Designing a helical minibinder for LYRM7

A phenylalanine sits between a glutamate and an aspartate along one helix of LYRM7, an assembly factor for respiratory complex III, placing an aromatic ring amid negative charge. A 92-residue minibinder is modelled against this surface and the helices beside it. All structures and binding outcomes here are computed, with none measured in an experiment.

Target sequence: MKMKVLKLFKTLHRTRQSVFQNDHRALEAARQSINEEFKKNKIECSSTKISELLKFGTDVEILLRTSVVQVPEMCAEQEFQRLIRA

Starting binder sequence: PSQKEIDEMIFEKQREEAEFYRRELKRLRRKLKRRKREGKPTEKLEEIIEKSEIMLKYAEYYLKENPDNPHIILIVKLILKAIRHNIRKAPN

A model of the two together, with the target as the first chain:
């Protein structure tokens, strides 16, 4: 059970980075949300609540992988100029 | 405030955000119909609407069926951020 929770945590972060890689605001917001939720569940001992976390976390991981629209690859110079002006 | 009260405030804010995205997707569907009539490219807008609708249906389901489950807060947070990400990619 705890090994499955750690695996889900790592998978959610990997998927977060894969689907949001050019959206720094979404990357940081998702990072904080995942960390906060799993920190709360580190002190939870209920097997029912852990099973729900595993189910719902897996559902959202799949949804992120399949339903987040990827930004078309842009010219590197255009993206660099956008970052410099920010 | 108790954790339960905090969670209820978060759920209410999430419901409001989901309603906002439902209205935004309706606006985008009207835009899609106009672009189709005008013969303009629609593939990107179709993808954004279709994928965002799928995610929003899941968020709405979780908010309605599991109002007292704190794990739903994480799920809906991530879904709503993903919807926002998608909608911001919509072409003019």
């Amino acid at each position: 059970m705890k090994m499955k929770v750690l695996k889900l945590f790592k998978t959610l972060h990997r998927t977060r980075q894969s689907v949001f890689q050019n959206d720094h605001r979404a990357l940081e917001a998702a990072r904080q949300s995942i960390n906060e939720e799993f920190k709360k569940n580190k002190i939870e001992c209920s097997s029912t609540k852990i099973s729900e976390l595993l189910k719902f976390g897996t559902d959202v991981e799949i949804l992120l992988r399949t339903s987040v629209v990827q930004v078309p690859e842009m010219c590197a110079e255009q993206e660099f100029q956008r970052l410099i002006r920010a | 405030p108790s954790q339960k009260e905090i969670d209820e405030m978060i759920f209410e804010k999430q419901r409001e955000e989901a309603e906002f995205y439902r209205r935004e997707l309706k606006r985008l569907r009207r835009k899609l119909k106009r672009r189709k009539r005008e013969g303009k490219p629609t593939e990107k807008l179709e993808e954004i609407i279709e994928k965002s609708e799928i995610m929003l249906k899941y968020a709405e389901y979780y908010l309605k069926e599991n109002p007292d489950n704190p794990h739903i807060i994480l799920i809906v947070k991530l879904i709503l951020k993903a919807i926002r990400h998608n909608i911001r990619k919509a072409p003019n």

The binder meets the target mainly through its second and third helices. Each variant applies its edits to the parent sequence, meaning the best binder so far.

Would you expect H71Y/L74Y/L78F to destabilise the complex? Yes, it is predicted to be much less stable. In the parent's third helix, His71 hydrogen-bonds to target Glu37 and the Lys49 backbone, Leu74 rests on target Ser33 and Glu37, and Leu78 meets target Ala30, Ile34 and Val60. The variant has no reliable pose. Three bulky rings may overcrowd this face, but no single edit can be blamed.

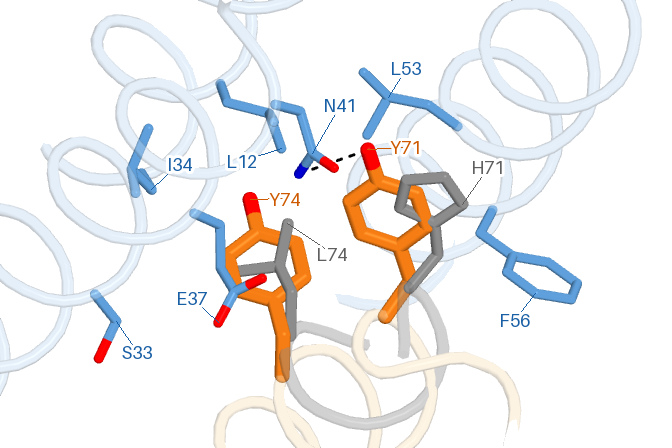
H71Y and L74Y, with old side chains gray, new ones orange, and target residues including Ser33, Glu37 and Leu53 blue. Only one of the repeated predictions is pictured each time, with dashes for its possible hydrogen bonds; the text follows the consensus of the predictions, so the two can differ.

Is H71Y/L78F/I79M bad news for binding? Yes, predicted binding suffers badly. Binder Leu74 is retained, while Ile79, which lies against target Leu63, changes instead. The binder again cannot be placed with confidence, so sparing Leu74 does not ensure that larger rings fit at 71 and 78.

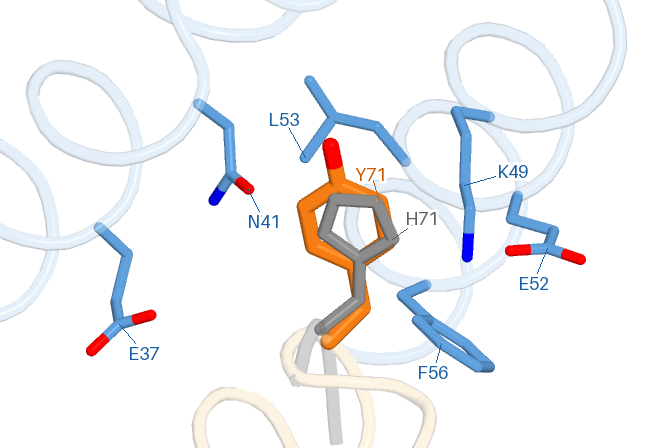
H71Y with target Glu37, Lys49, Glu52 and Leu53.

Is H71M alone better, worse or a tie? Worse, by prediction. Methionine lies against target Phe38 and Leu53 but gives up histidine's hydrogen bonds. Although binder Leu74 gains contact with target Ile34 and Phe38, the added packing apparently fails to repay the polar loss in this setting.

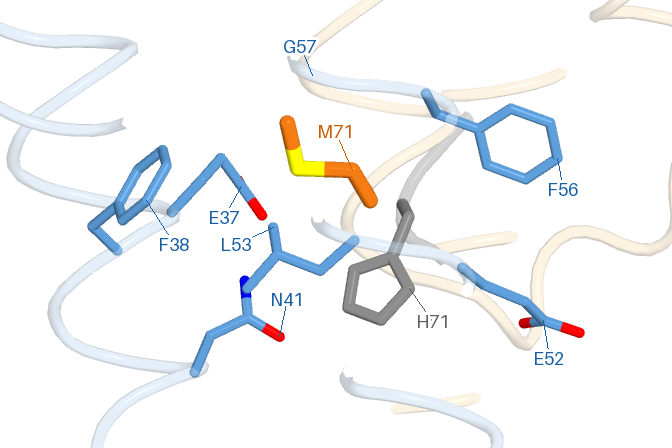
H71M with target Glu37, Phe38, Leu53 and Phe56.

If N69V/H71P/H85S were built, would it beat the parent sequence? Probably not; it is predicted to fall far short. Besides His71, it replaces binder Asn69, a loop residue hydrogen-bonded to target Glu52, and binder His85, bonded to target Asp23 and the Val69 backbone. No dependable pose emerges, perhaps because polar anchors vanish at both ends of the third helix.

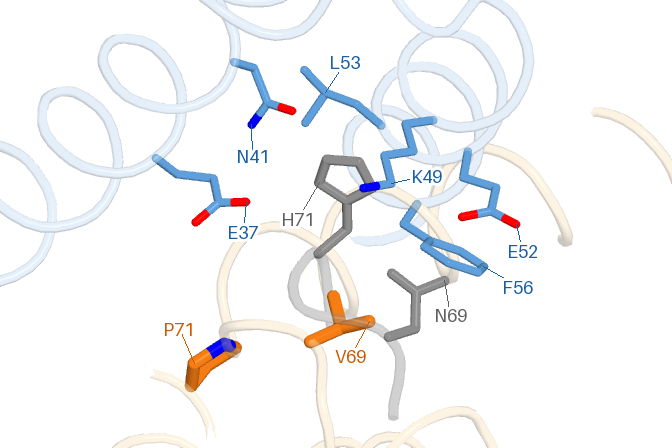
H71P and N69V overlaid on the parent's pose, with target Lys49, Glu52 and Phe56.

Does the L74K variant bind more tightly than the parent sequence? No, modelled binding is far weaker. Lysine might seem a natural partner for target Glu37, which the leucine touches, yet the binder's placement becomes uncertain. The position probably needs nonpolar packing, and partly burying a charge there would cost favorable contact with water.

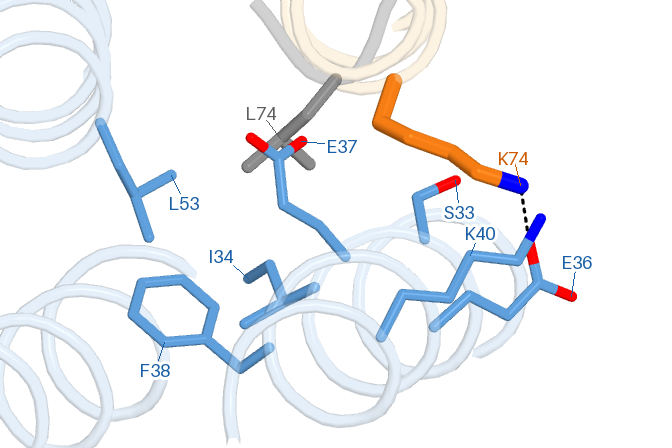
L74K with target Ser33, Ile34, Glu37 and Phe38.

Would H71L/K77H outcompete the parent sequence for the target? No, it is expected to lose heavily. Leucine cannot reproduce the hydrogen bonds of binder His71, and the second edit replaces a third-helix lysine that leans on target Ser33. Without a trustworthy pose, contacts cannot show which change matters more.

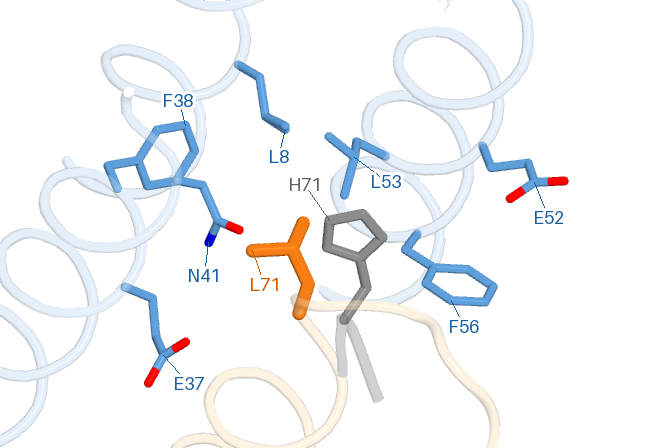
H71L with target Glu37, Phe38, Leu53 and Phe56.

Should L74F/A82I/K89I destabilise the complex? Yes, the predicted loss is large. Along with Leu74, this changes binder Ala82, which sits against target Phe20, and binder Lys89, which reaches target Val71. A ring at 74 or a branched side chain at 82 may need more room than is available, though the variant's pose is too uncertain to tell.

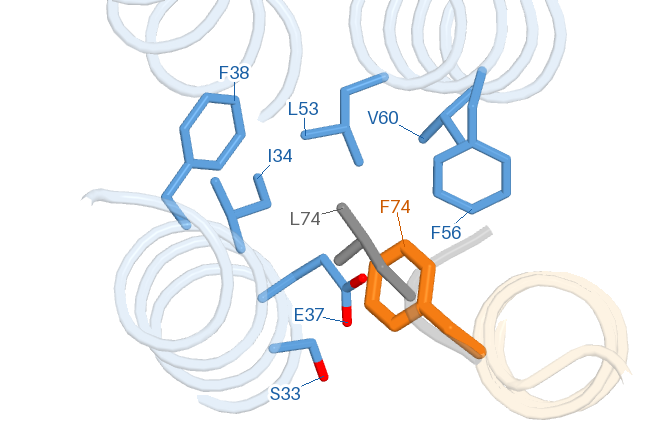
L74F with target Ile34, Glu37, Phe38 and Leu53.

Does I54F/I75Y/I79Y spell trouble for binding? Yes, computed binding drops sharply. Binder Ile54, on the second helix, only grazes the target, whereas Ile75 and Ile79 cover the hydrophobic patch of target Phe56, Val60 and Leu63. No convincing complex is found. Tyrosines may bring too much bulk to that patch, along with hydroxyl groups that need partners.

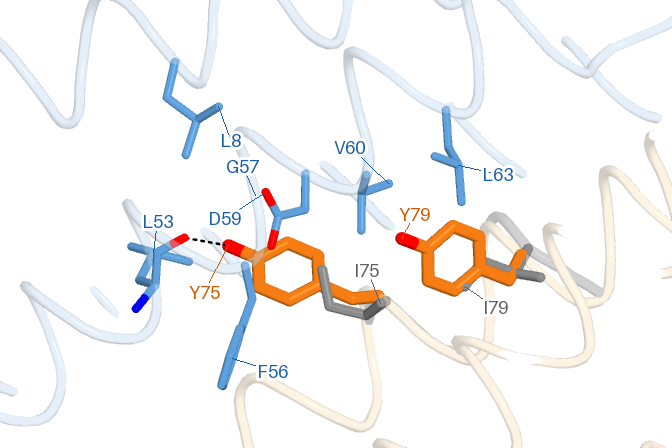
I75Y and I79Y with target Phe56, Val60 and Leu63.

How would you rate K51E/I72K: better, worse or a tie? Far worse, in the prediction. The first edit reverses a second-helix charge beside target Ser67, and the second puts a charge where isoleucine meets target Phe56. Losing that nonpolar cover is a plausible cause, but the edits come together and leave no reliable pose to inspect.

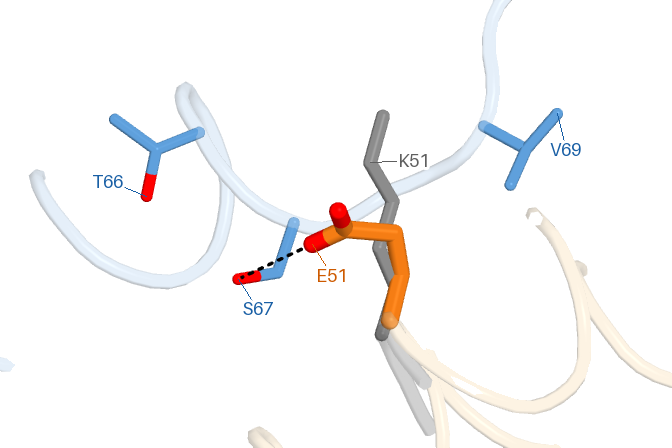
K51E with target Thr66, Ser67 and Val69.

Assuming Y62M were made, would it beat the parent sequence? Probably not; they are predicted to be about even. Methionine keeps this second-helix position against target Phe56 but loses the hydrogen bond to target Asp59. Binder Tyr58 picks up a bond to that aspartate, which may compensate. The edit is not kept, and the starting design remains the parent sequence.

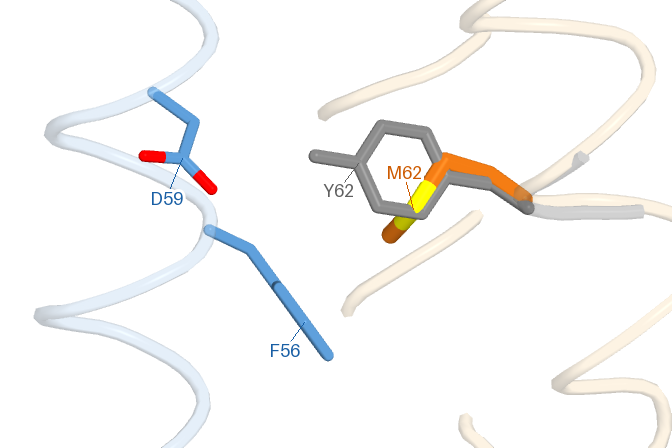
Y62M with target Phe56 and Asp59.

Does Y58R/A90V hold the target more tightly than the parent sequence? Yes, modelled binding is tighter. Arg58 preserves tyrosine's contact with target Leu63 and adds a salt bridge to target Asp59, making use of both its hydrocarbon stem and its charged tip. Binder position 90, in a loop, has no lasting target contact before or after, so arginine is the likelier contributor, though it is not tested alone. Both edits carry forward.

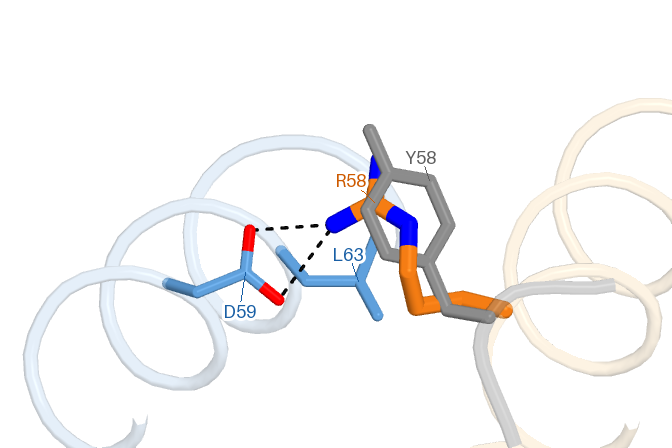
Y58R with target Asp59 and Leu63.

Would K81I outcompete this new parent sequence? Yes, by a wide predicted margin. Binder Lys81, on the third helix, touches target Ala29 but holds its positive charge near target Arg25. Isoleucine removes that pairing and settles among target Phe20, Ala26, Ala29 and Ala30. Relief of repulsion and fuller hydrophobic packing probably both help, and the edit is kept.

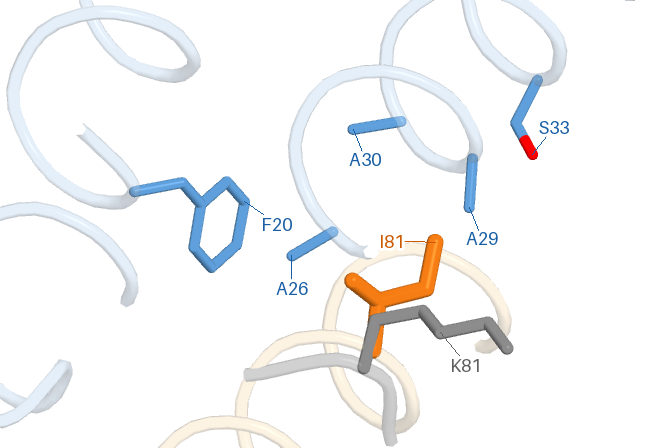
K81I with target Phe20, Ala26, Ala29 and Ala30.

Would you expect N69V/N86T to make the complex less stable? Yes, it is predicted to be destabilised. Val69 trades a hydrogen bond to target Glu52 for contact with target Phe56. Late in the third helix, Thr86 still touches target Val69 but lacks asparagine's bonds to the backbone of target Ser67 and Val69. Binder His85 loses its own bond to that valine too. These losses seem to outweigh the new contacts.

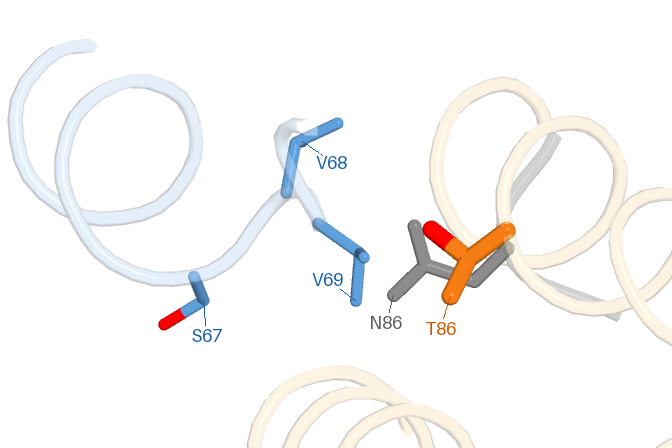
N86T with target Ser67, Val68 and Val69.

Is N86Y bad news for binding? Yes, predicted binding falls steeply. Tyrosine lies against target Val68, but asparagine's backbone hydrogen bonds disappear and the binder shifts. Binder Ile79 loses target Val60, while binder His85 loses target Val68 and Val69. Together with the threonine variant, this suggests that asparagine's compact amide is well matched to the exposed target backbone.

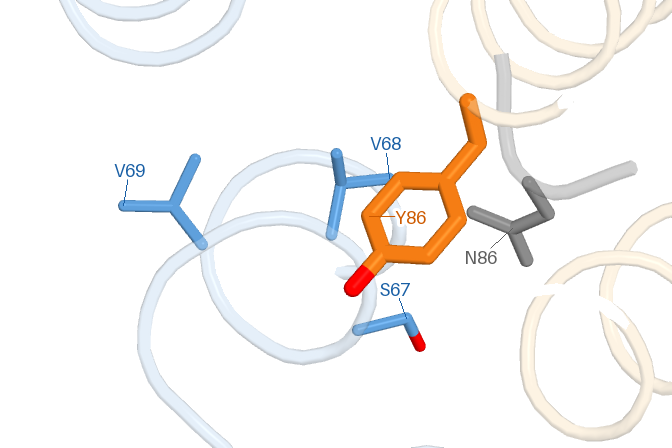
N86Y with target Ser67, Val68 and Val69.

Better, worse or a tie: which describes N66F/H71M/I75P? Better, according to the prediction. Binder Asn66, in a loop, only brushes target Phe56, whereas Phe66 rests against it. Met71 gives up the bond to the target Lys49 backbone but keeps touching Lys49 and Leu53 and adds Glu52 and Phe56. Pro75 retains target Phe56 and loses Val60.

Since H71M alone is unfavorable in the starting design and proline often strains a helix, context evidently matters. Enclosing target Phe56 more fully may explain the gain, but no edit can be credited separately. All three join the parent sequence.

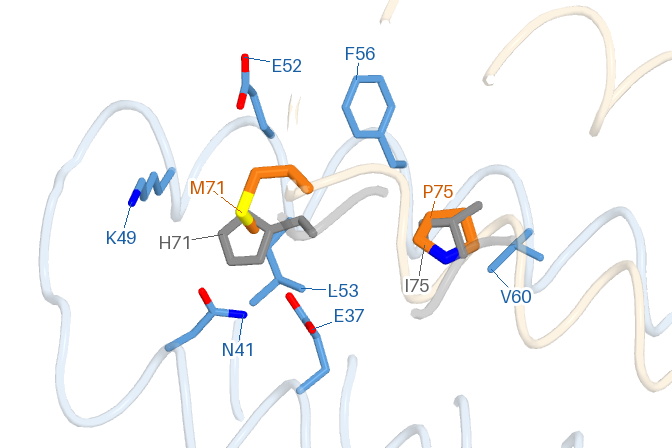
H71M and I75P with target Lys49, Glu52, Leu53, Phe56 and Val60.

If I48T/I79V were built, would it surpass the parent sequence? Probably not; it is expected to fall far behind. Binder Ile48, on the second helix, contacts target Val69, and binder Ile79 spans target Val60 and Leu63. Both edits trim hydrophobic surface, which may loosen the fit, but with the pose unresolved the contacts cannot account for so large a drop.

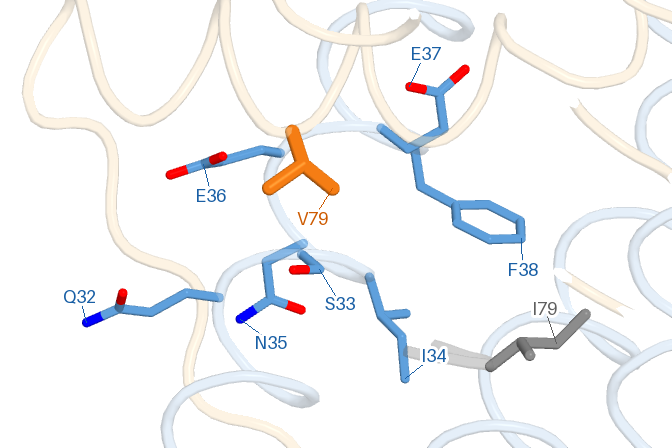
I79V overlaid on the parent's pose, with target Ser33, Ile34, Glu37 and Phe38.

Does L74M/I81L bind more tightly than the parent sequence? No, predicted binding is essentially unchanged. Met74 keeps target Ile34, Glu37 and Phe38 and exchanges Ser33 for Leu12. Leu81 holds target Ala29 and Ala30 but loses Phe20 and Ala26. The changes may offset each other or may each matter little, and neither is carried forward.

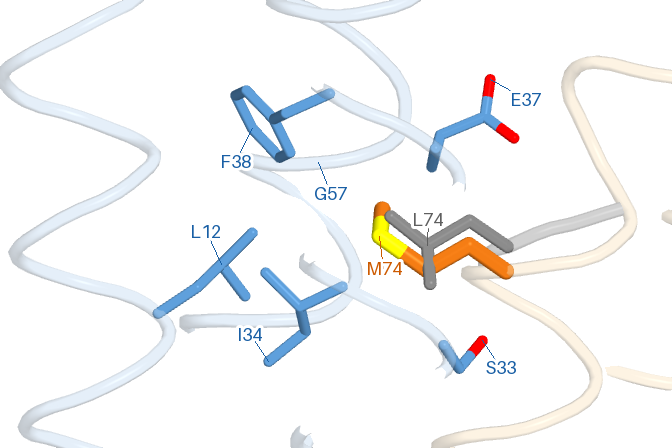
L74M with target Leu12, Ile34, Glu37 and Phe38.

The best design in the series is therefore Y58R/N66F/H71M/I75P/K81I/A90V. It has a confidently modelled interface and is predicted to bind far better than the starting design.

Its sequence: PSQKEIDEMIFEKQREEAEFYRRELKRLRRKLKRRKREGKPTEKLEEIIEKSEIMLKRAEYYLKEFPDNPMIILPVKLILIAIRHNIRKVPN

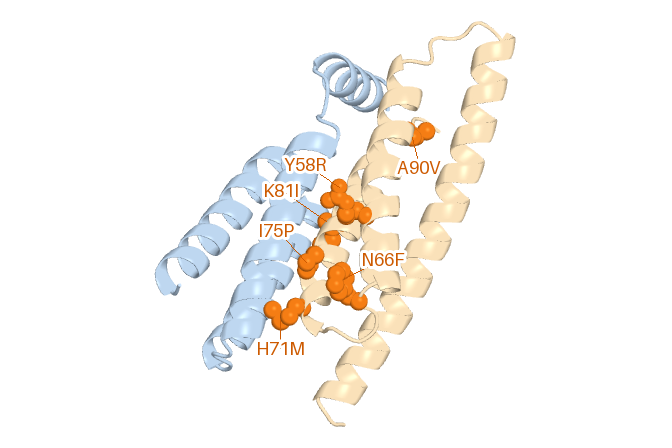
The whole final complex, with the target pale blue, the binder pale orange and side chains that differ from the start as orange spheres.

The predictions favor a binder with a closely fitted nonpolar face. The clearest preference is for an aliphatic residue such as isoleucine at binder position 81, against target Phe20 and the nearby alanines. Position 74 suits leucine, and apparently methionine, while Leu78 and Ile79 cover target Ile34, Val60 and Leu63. Target Phe56 is surrounded by binder Tyr62, Phe66, Met71, Ile72 and Pro75, with the three edited residues supported only as a set.

Polar groups are favored where they have a specific partner: binder Arg58 with target Asp59, His85 with target Asp23, and Asn86 with the backbone of target Ser67 and Val69. The predictions argue against lysine at 74 or 81, against replacing Asn86, and against dropping the hydrogen bonds of His71 without accompanying changes. Less directly, from combined edits, they also discourage crowding the third helix with aromatic rings or trimming the isoleucines at 48 and 79.